The target is the bacterial DNA recombination protein RuvA, from Syntrophoarchaeum.

Target sequence: MIAHIRGRIEDLNEDSVVIDVGGVGYRVLVPGRIIDSIGEIGDEVKLLTHLQVKEDEMVLYGFLNHDELEIFQALIAISGVGARIALSVLSTLRPDELRSAIFEGDLEKLTSVKGLGKKTASRIVLELGEKLVRRVTLPEGFNDAIEGLVALGYSRNDAEKAVKRVLDERGTNVGVEDIIKDGLKHLTSKTR

Starting minibinder: SDKEKIKILRRLIRIVNLVRYILMNSKSISPETKERINEEIRSILKLLLEMYIIVMEEEEEENQ

A model of the two together, with the target as the first chain:
């Protein structure tokens, strides 16, 4: 419904901003982490918004970019994750930190977020891993593949040898996906 | 130890997430097959996460 708010900052709190738009002040709740990035009183700002409508309240949530908005919307879609928990997650973790925690299954990092318990953190890893992992920033080139193999339990030396072997066999036009796929296939064939 | 068990469980979760990454980016697998395999991946992840929570709770009890 309301996709963004653009206007002049009239007030700032720990987790909210009031934006004046033609004489109308809109209170927008934001992750506390981004308050210092929004600007100062008197500055022009544009926030991407999510409007939550309940029977007895309407609340605007605001973000600096589409990545944060998309993560917020994905979080609140999970059973047991409301807007308060989603803001707490985004107040504690940058988008890339959240993706890494989900990818690595780092429940301890997730449960460090205020109000986020073990079961809810587990649900986040389970439900968002499918949706958010495609945007994980992996190290480029050899480093991406090597780090993946080290995460699988190979020594760095063995991982480097494996990556070189794949490149020797398939040439330099091998993507990171193929290198990881070959490493996973190798582990699967050794266990079965 | 409980810390070693958590380390192993995180490695397994990371491996399963790598498999999911490869699956979702594959061009040779049909959408129907992707969905079926993804349900199996989801079941495995659920089990690993349940074991992880159990080990976390055991570690907390030992540290009391």
């Amino acid at each position: 419904m309301i996709a963004h708010i653009r206007g002049r900052i009239e007030d700032l709190n720990e987790d909210s901003v009031v934006i004046d738009v033609g004489g109308v002040g809109y209170r927008v709740l934001v992750p506390g982490r981004i308050i210092d990035s929004i600007g100062e009183i008197g500055d022009e700002v544009k926030l991407l918004t999510h409007l939550q409508v309940k029977e007895d309240e309407m609340v605007l949530y605001g973000f600096l970019n589409h990545d944060e908005l998309e993560i917020f919307q994905a979080l609140i879609a999970i059973s047991g994750v409301g807007a308060r928990i989603a803001l707490s997650v985004l107040s504690t973790l940058r988008p890339d930190e959240l993706r890494s925690a989900i990818f690595e299954g780092d429940l301890e990092k997730l449960t460090s977020v205020k109000g986020l318990g073990k079961k809810t953190a587990s649900r986040i890893v389970l439900e968002l891993g499918e949706k958010l992992v495609r945007r994980v920033t992996l190290p480029e080139g050899f480093n991406d593949a090597i780090e993946g193999l080290v995460a699988l339990g190979y020594s760095r030396n063995d991982a480097e040898k494996a990556v070189k072997r794949v490149l020797d066999e398939r040439g330099t036009n091998v993507g990171v996906e193929d290198i990881i796929k070959d490493g996973l296939k190798h582990l699967t064939s050794k266990t079965r | 130890s409980d810390k070693e068990k958590i380390k192993i469980l995180r490695r397994l979760i990371r491996i399963v997430n790598l498999v999911r990454y490869i699956l979702m980016n594959s061009k040779s697998i049909s959408p129907e097959t992707k969905e079926r395999i993804n349900e199996e991946i989801r079941s495995i992840l659920k089990l690993l996460l349940e074991m992880y929570i159990i080990v976390m709770e055991e570690e907390e009890e030992e540290n009391q």

All structures and effects on binding described here are a prediction model's presumably reasonable guesses, not measurements.

## Trial 1

What does I13L/I53P, one substitution in each binder helix, do?

Result: It is predicted to impair binding severely. I13 originally rests against target G105, and I53 against target K118, but the variant cannot be placed reliably. Proline's tendency to break helices is a plausible cause. The starting design remains the template, the best design so far.

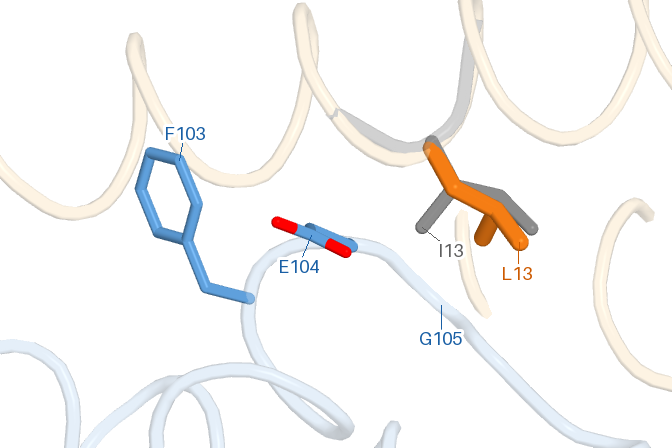
I13L near target F103, E104 and G105, overlaid on the earlier pose, with the old side chain gray, the new one orange and target residues blue. Only one of the repeated predictions is pictured each time, with dashes for its possible hydrogen bonds; a bond that most other predictions lack is treated as absent in the text.

## Trial 2

How does N17H/Y52L, in helices 1 and 2 respectively, fare?

Result: The modelled interface improves, and both substitutions enter the template. H17 keeps the asparagine's packing and backbone hydrogen bond with target F103, while L52 lies against target L107 as the tyrosine did. Binder R10 adds a hydrogen bond to the target's E104 backbone and touches G105, though binder L45 loses its packing on target L126. R10's extra contacts may help, but neither substitution can be credited alone.

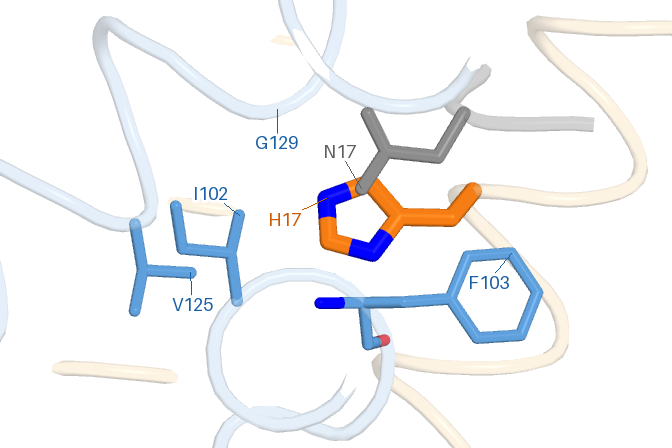
N17H beside target I102, F103, V125 and G129.

## Trial 3

What follows from R14H in helix 1 and S28K in the loop?

Result: The pair comes out behind in the prediction and is dropped. H14 touches target F103 and E104 just as arginine did, and position 28 makes no lasting contact either way. Binder R42 loses its salt bridge to target E127, but the contacts at the substituted positions do not explain the decline.

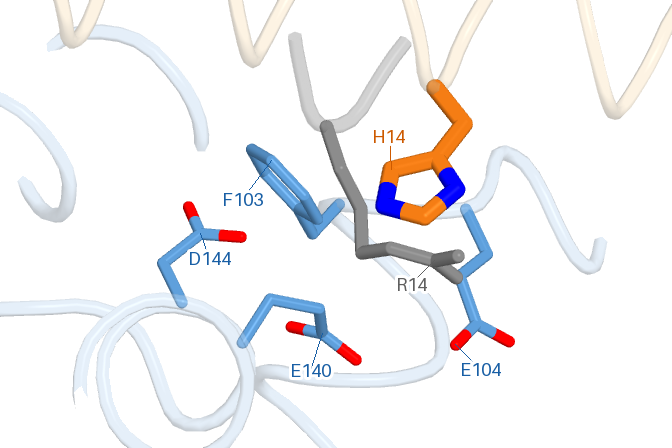
R14H with target F103, E104, E140 and D144.

## Trial 4

How does helix 1 respond to L18Y/V19L/Y21R?

Result: The modelled interface deteriorates, so the template stands. The binder shifts, and L18's packing on target F103 gives way to a tyrosine that only grazes F103 and D144. Y21 merely brushed target V133, whereas R21 meets F103 and forms a salt bridge with D144. Position 19 has no consistent contact. The new charge pair may not make up for the leucine's lost packing.

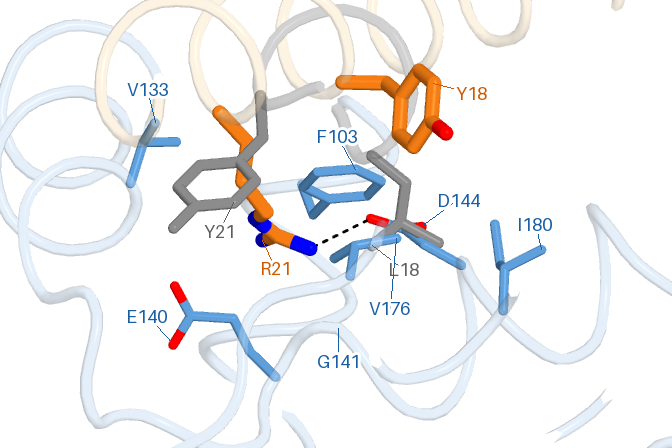
Y21R and L18Y near target F103, V133 and D144.

## Trial 5

What happens with I15L in helix 1 and K46L/M56A in helix 2?

Result: This variant falls far behind in the prediction and is discarded. In a shifted pose, L15 gains contact with target E147, but position 46 slips almost clear of target L126. M56 lay against target L107 and K118, while alanine scarcely reaches K118. Binder L49 also loses target L107, suggesting that this nonpolar patch needs substantial side chains over it.

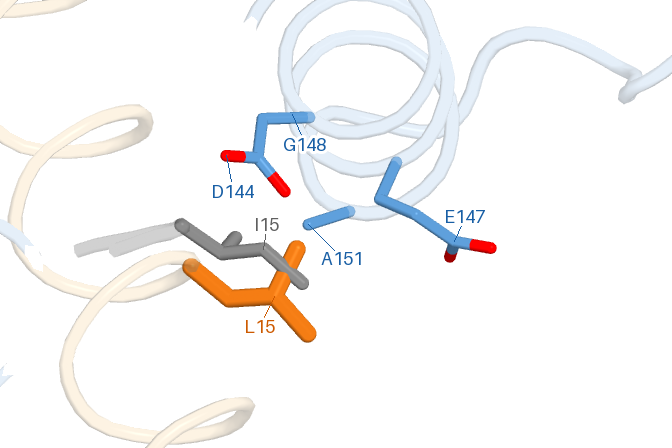
I15L near target D144, E147, G148 and A151.

## Trial 6

What is the effect of I13Y/L18R in helix 1 with L52V in helix 2?

Result: Predicted binding suffers greatly, and the template is unchanged. The pose moves, and Y13 extends beyond target G105 to E104 and V125 and hydrogen-bonds to the I102 backbone. V52 still meets target L107. However, R18 gives up leucine's contact with target F103, binder H17 loses its hydrogen bond there, and binder R42 loses its bridge to target E127. A charge may be a poor replacement for nonpolar packing at 18.

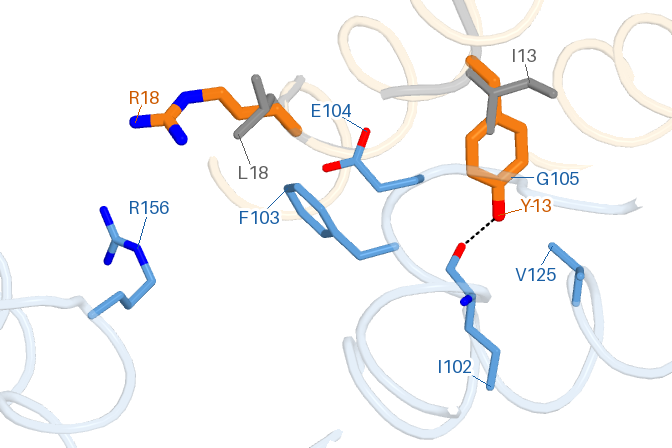
I13Y and L18R with target I102, F103, E104, G105 and V125, the old binder overlaid on the new pose.

## Trial 7

How do R10F/R14Q in helix 1 and L52F in helix 2 compare with the template?

Result: They are predicted to impair binding heavily and are not kept. In the template, R10 forms salt bridges with target E104 and D106, R14 lies against F103 and E104, and L52 meets L107. The variant has no dependable pose. Removing positive charge opposite an acidic patch is a likely contributor.

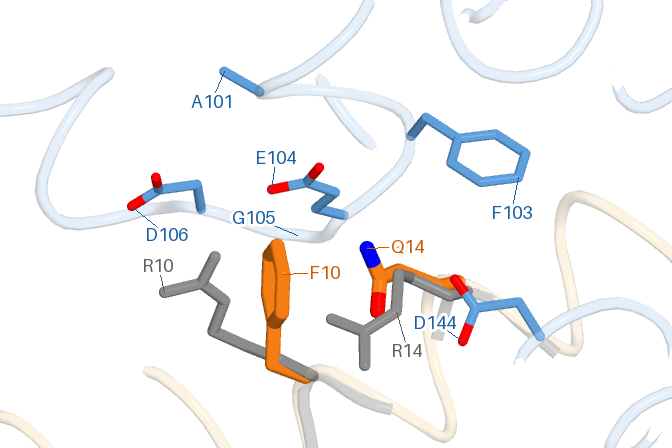
R10F and R14Q near target F103, E104, G105 and D106, overlaid on the earlier pose.

## Trial 8

What comes of V16A/Y21I in helix 1 with S28K in the loop?

Result: The variant comes out ahead in the prediction and becomes the template. As the binder resettles, I21 packs against target E177 and I180, where tyrosine only skimmed V133. Binder H17 moves its hydrogen bond from the target's F103 backbone to that of I102, and gains G129 and V133. Positions 16 and 28 have no persistent contacts before or after, making the branched, nonpolar I21 a plausible but unproven source of the gain.

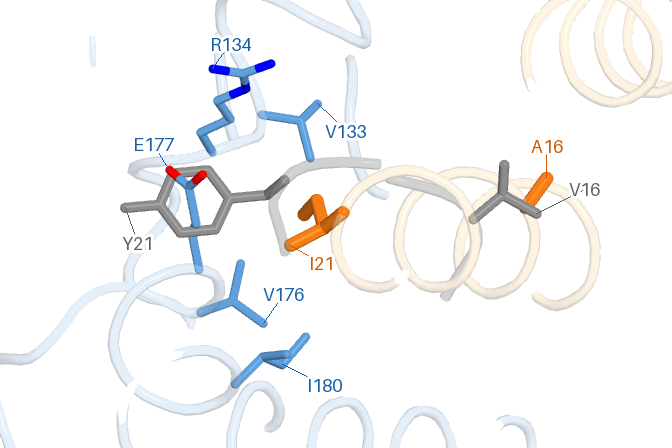
Y21I and V16A near target V133, E177 and I180.

## Trial 9

What does L18R in helix 1 do alongside L52I/I53L in helix 2?

Result: The modelled interface deteriorates sharply, and the template stays. L18 was seated against target F103 and D144, but arginine hardly touches F103. Binder I21 and I22 lose target E177 and G148, respectively. I52 keeps target L107, and L53 adds L107 to its K118 contact, so suspicion again falls on the charge at 18.

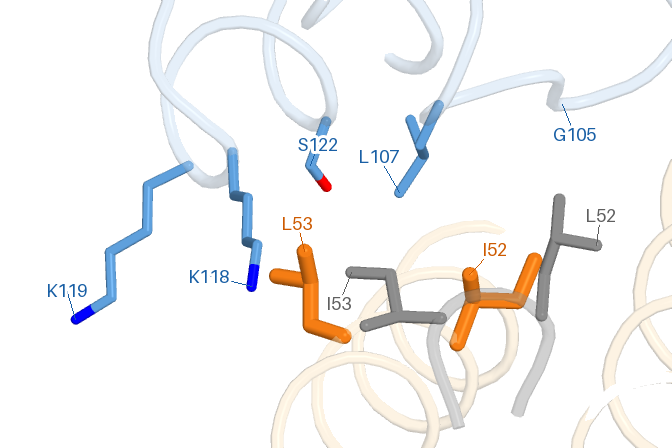
I53L and L52I with target L107, K118 and S122.

## Trial 10

How does N25A in helix 1 fare with R42S/L45N in helix 2?

Result: The set is predicted to impair binding greatly and is dropped. Alanine gives up N25's hydrogen bond to target E177 and its contact with K181. Serine loses R42's salt bridge to target E127 and most of its packing on L126. Position 45 only brushes L126 in both designs. The shorter side chains at 25 and 42 probably cannot reach their partners.

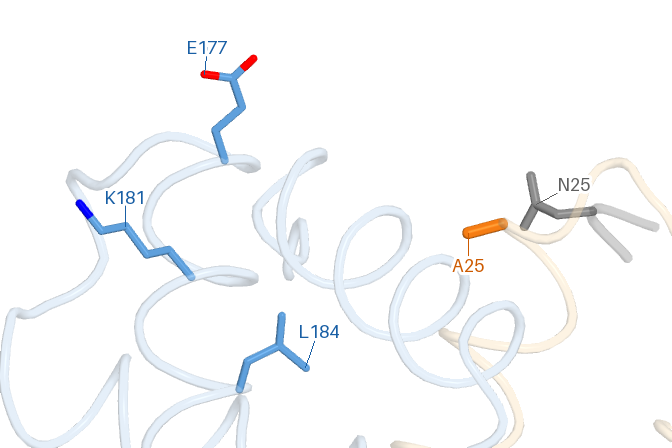
N25A near target E177, K181 and L184.

## Trial 11

What happens when helix 2 carries K46M/L49V/E60Q?

Result: It finishes far behind in the prediction, leaving the template in place. M46 preserves contact with target L126. L49 spanned target L107, S122, V125 and L126, but the shorter valine reaches neither leucine. Neutral Q60 loses the salt bridge to target K118, and binder M56 also leaves that lysine. Reduced packing and lost charge pairing could both contribute.

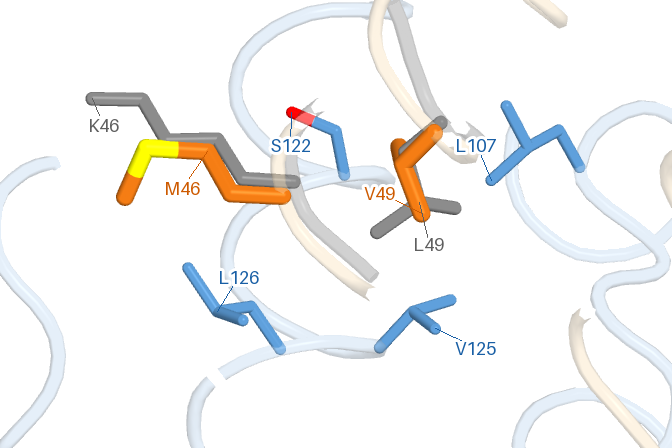
L49V and K46M with target L107, S122, V125 and L126.

## Trial 12

What results from R20K in helix 1 and R42P/L45N in helix 2?

Result: The modelled interface worsens considerably, and none is retained. K20 turns arginine's contact with target E130 into a salt bridge, while position 45 still only grazes target L126. P42 forfeits the bridge to target E127, nearly leaves L126 and may distort the helix. This trial and trial 10 both point to R42, but both also contain L45N, so the effects cannot be separated.

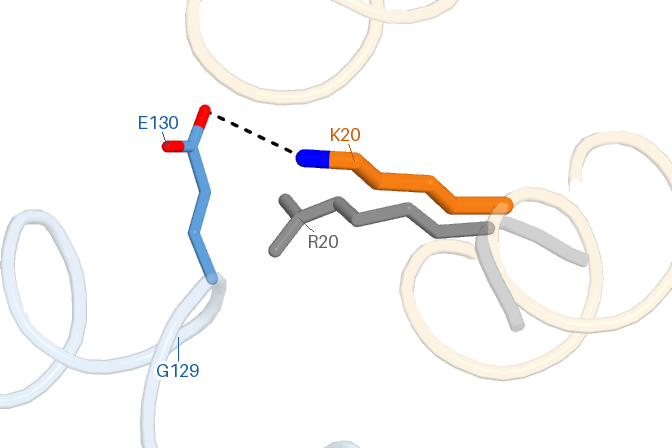
R20K beside target G129 and E130.

## Trial 13

How does R10H/I13T/L18K in helix 1 perform?

Result: Binding is predicted to weaken greatly, so the template holds. H10 hydrogen-bonds to the target's G105 backbone but lacks arginine's salt bridges to E104 and D106. T13 keeps target G105 and adds E104, while K18 abandons target F103 and D144. New salt bridges from binder E35 and R42 to target R134 and E130 apparently cannot compensate.

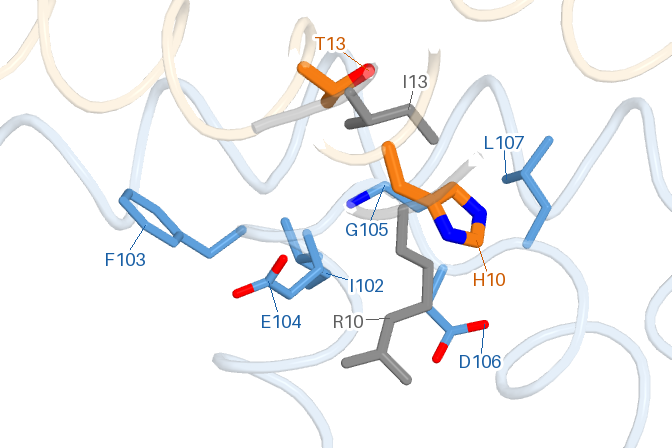
R10H and I13T with target E104, G105 and D106.

## Trial 14

What is the effect of I8E/L12R in helix 1 with K46Q in helix 2?

Result: The combination is predicted to improve binding and becomes the template. L12 had no regular partner, but in a shifted pose R12 lies against target L187 and hydrogen-bonds to the backbones of L187 and S189. Arginine's long reach and hydrogen-bond donors plausibly suit these carbonyls. Position 8 stays out of contact, and Q46 largely lets go of target L126. Binder I15 and I21 gain target L187 and L138, respectively, while binder R14 and L18 leave target F103. The gain may owe as much to this repositioning as to R12's own bonds.

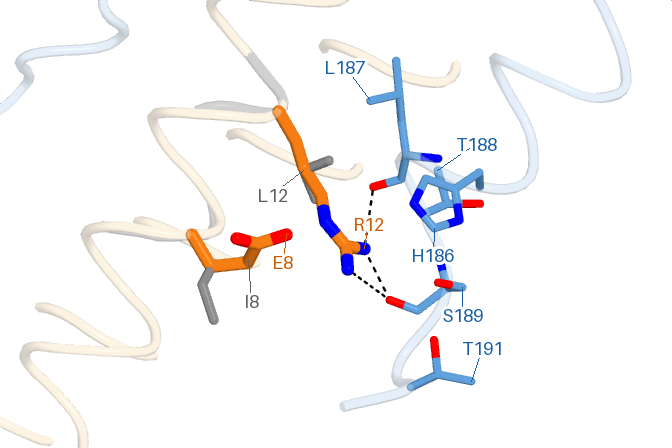
L12R and I8E near target L187, T188 and S189, the old binder overlaid on the new pose.

## Trial 15

What follows from I21H/N25T in helix 1 and I29R in the loop?

Result: The variant comes out far behind in the prediction and is set aside. I21 nestled against target V133, V136 and L138, but histidine retains only V133. T25 loses asparagine's hydrogen bonds to the V136 and L138 backbones, and R29 loses isoleucine's contact with target V176. The pose shifts, and binder R12 detaches from target L187 and S189. More polar residues at 21 and 29 probably suit these nonpolar surfaces poorly.

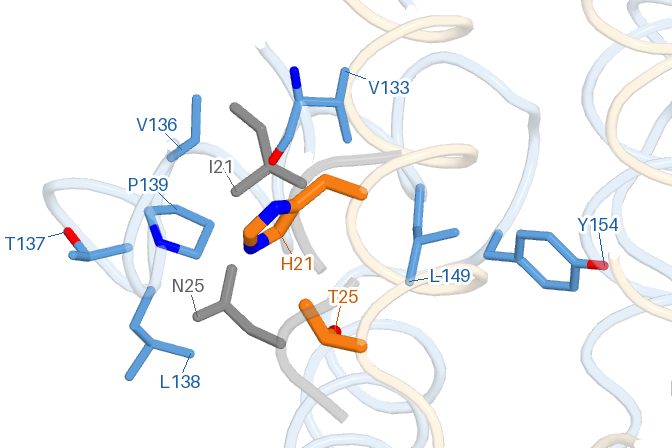
I21H and N25T with target V133, V136, T137 and L138.

## What the target favors

The best design comes from trial 14 and carries I8E/L12R/V16A/N17H/Y21I/S28K/K46Q/Y52L. It is far ahead of the start in the prediction, with a confidently modelled interface.

Final sequence: SDKEKIKELRRRIRIAHLVRIILMNSKKISPETKERINEEIRSILQLLLEMLIIVMEEEEEENQ

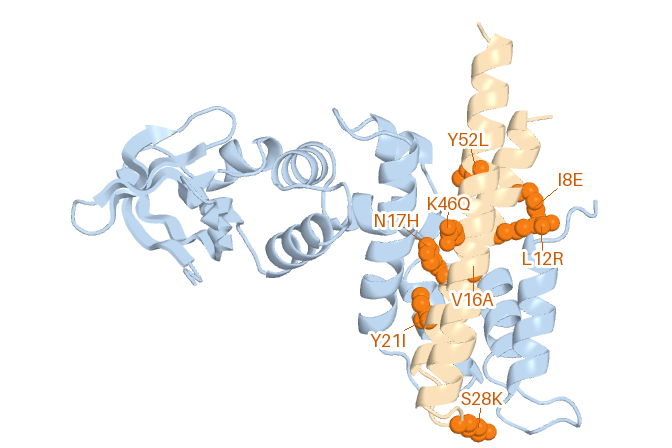
The final complex, with the target pale blue, the binder pale orange and side chains that differ from the start as orange spheres.

Because substitutions always came in groups, preferences at single positions are inferences. The predictions favor aliphatic packing along both binder helices. In helix 1, L18 and I22 cover target L149 and A162, and I21 meets V133, V136 and L138. In the loop, I29 rests on target V176. In helix 2, L49, L52 and M56 surround target L107, with L49 also reaching V125 and L126.

They also favor matched charges: binder R10 with target E104 and D106, R14 with D158, R42 with E130, and E60 with K118. Binder R12 and N25 supply hydrogen bonds to the target backbone, at L187 and S189 and at V136 and L138, respectively, while H17 sits against target F103.

The predictions argue against proline within helix 2, charged or aromatic residues at 18 and 21, shorter side chains at 25, 49 and 56, and removing the charges at 10, 42 or 60.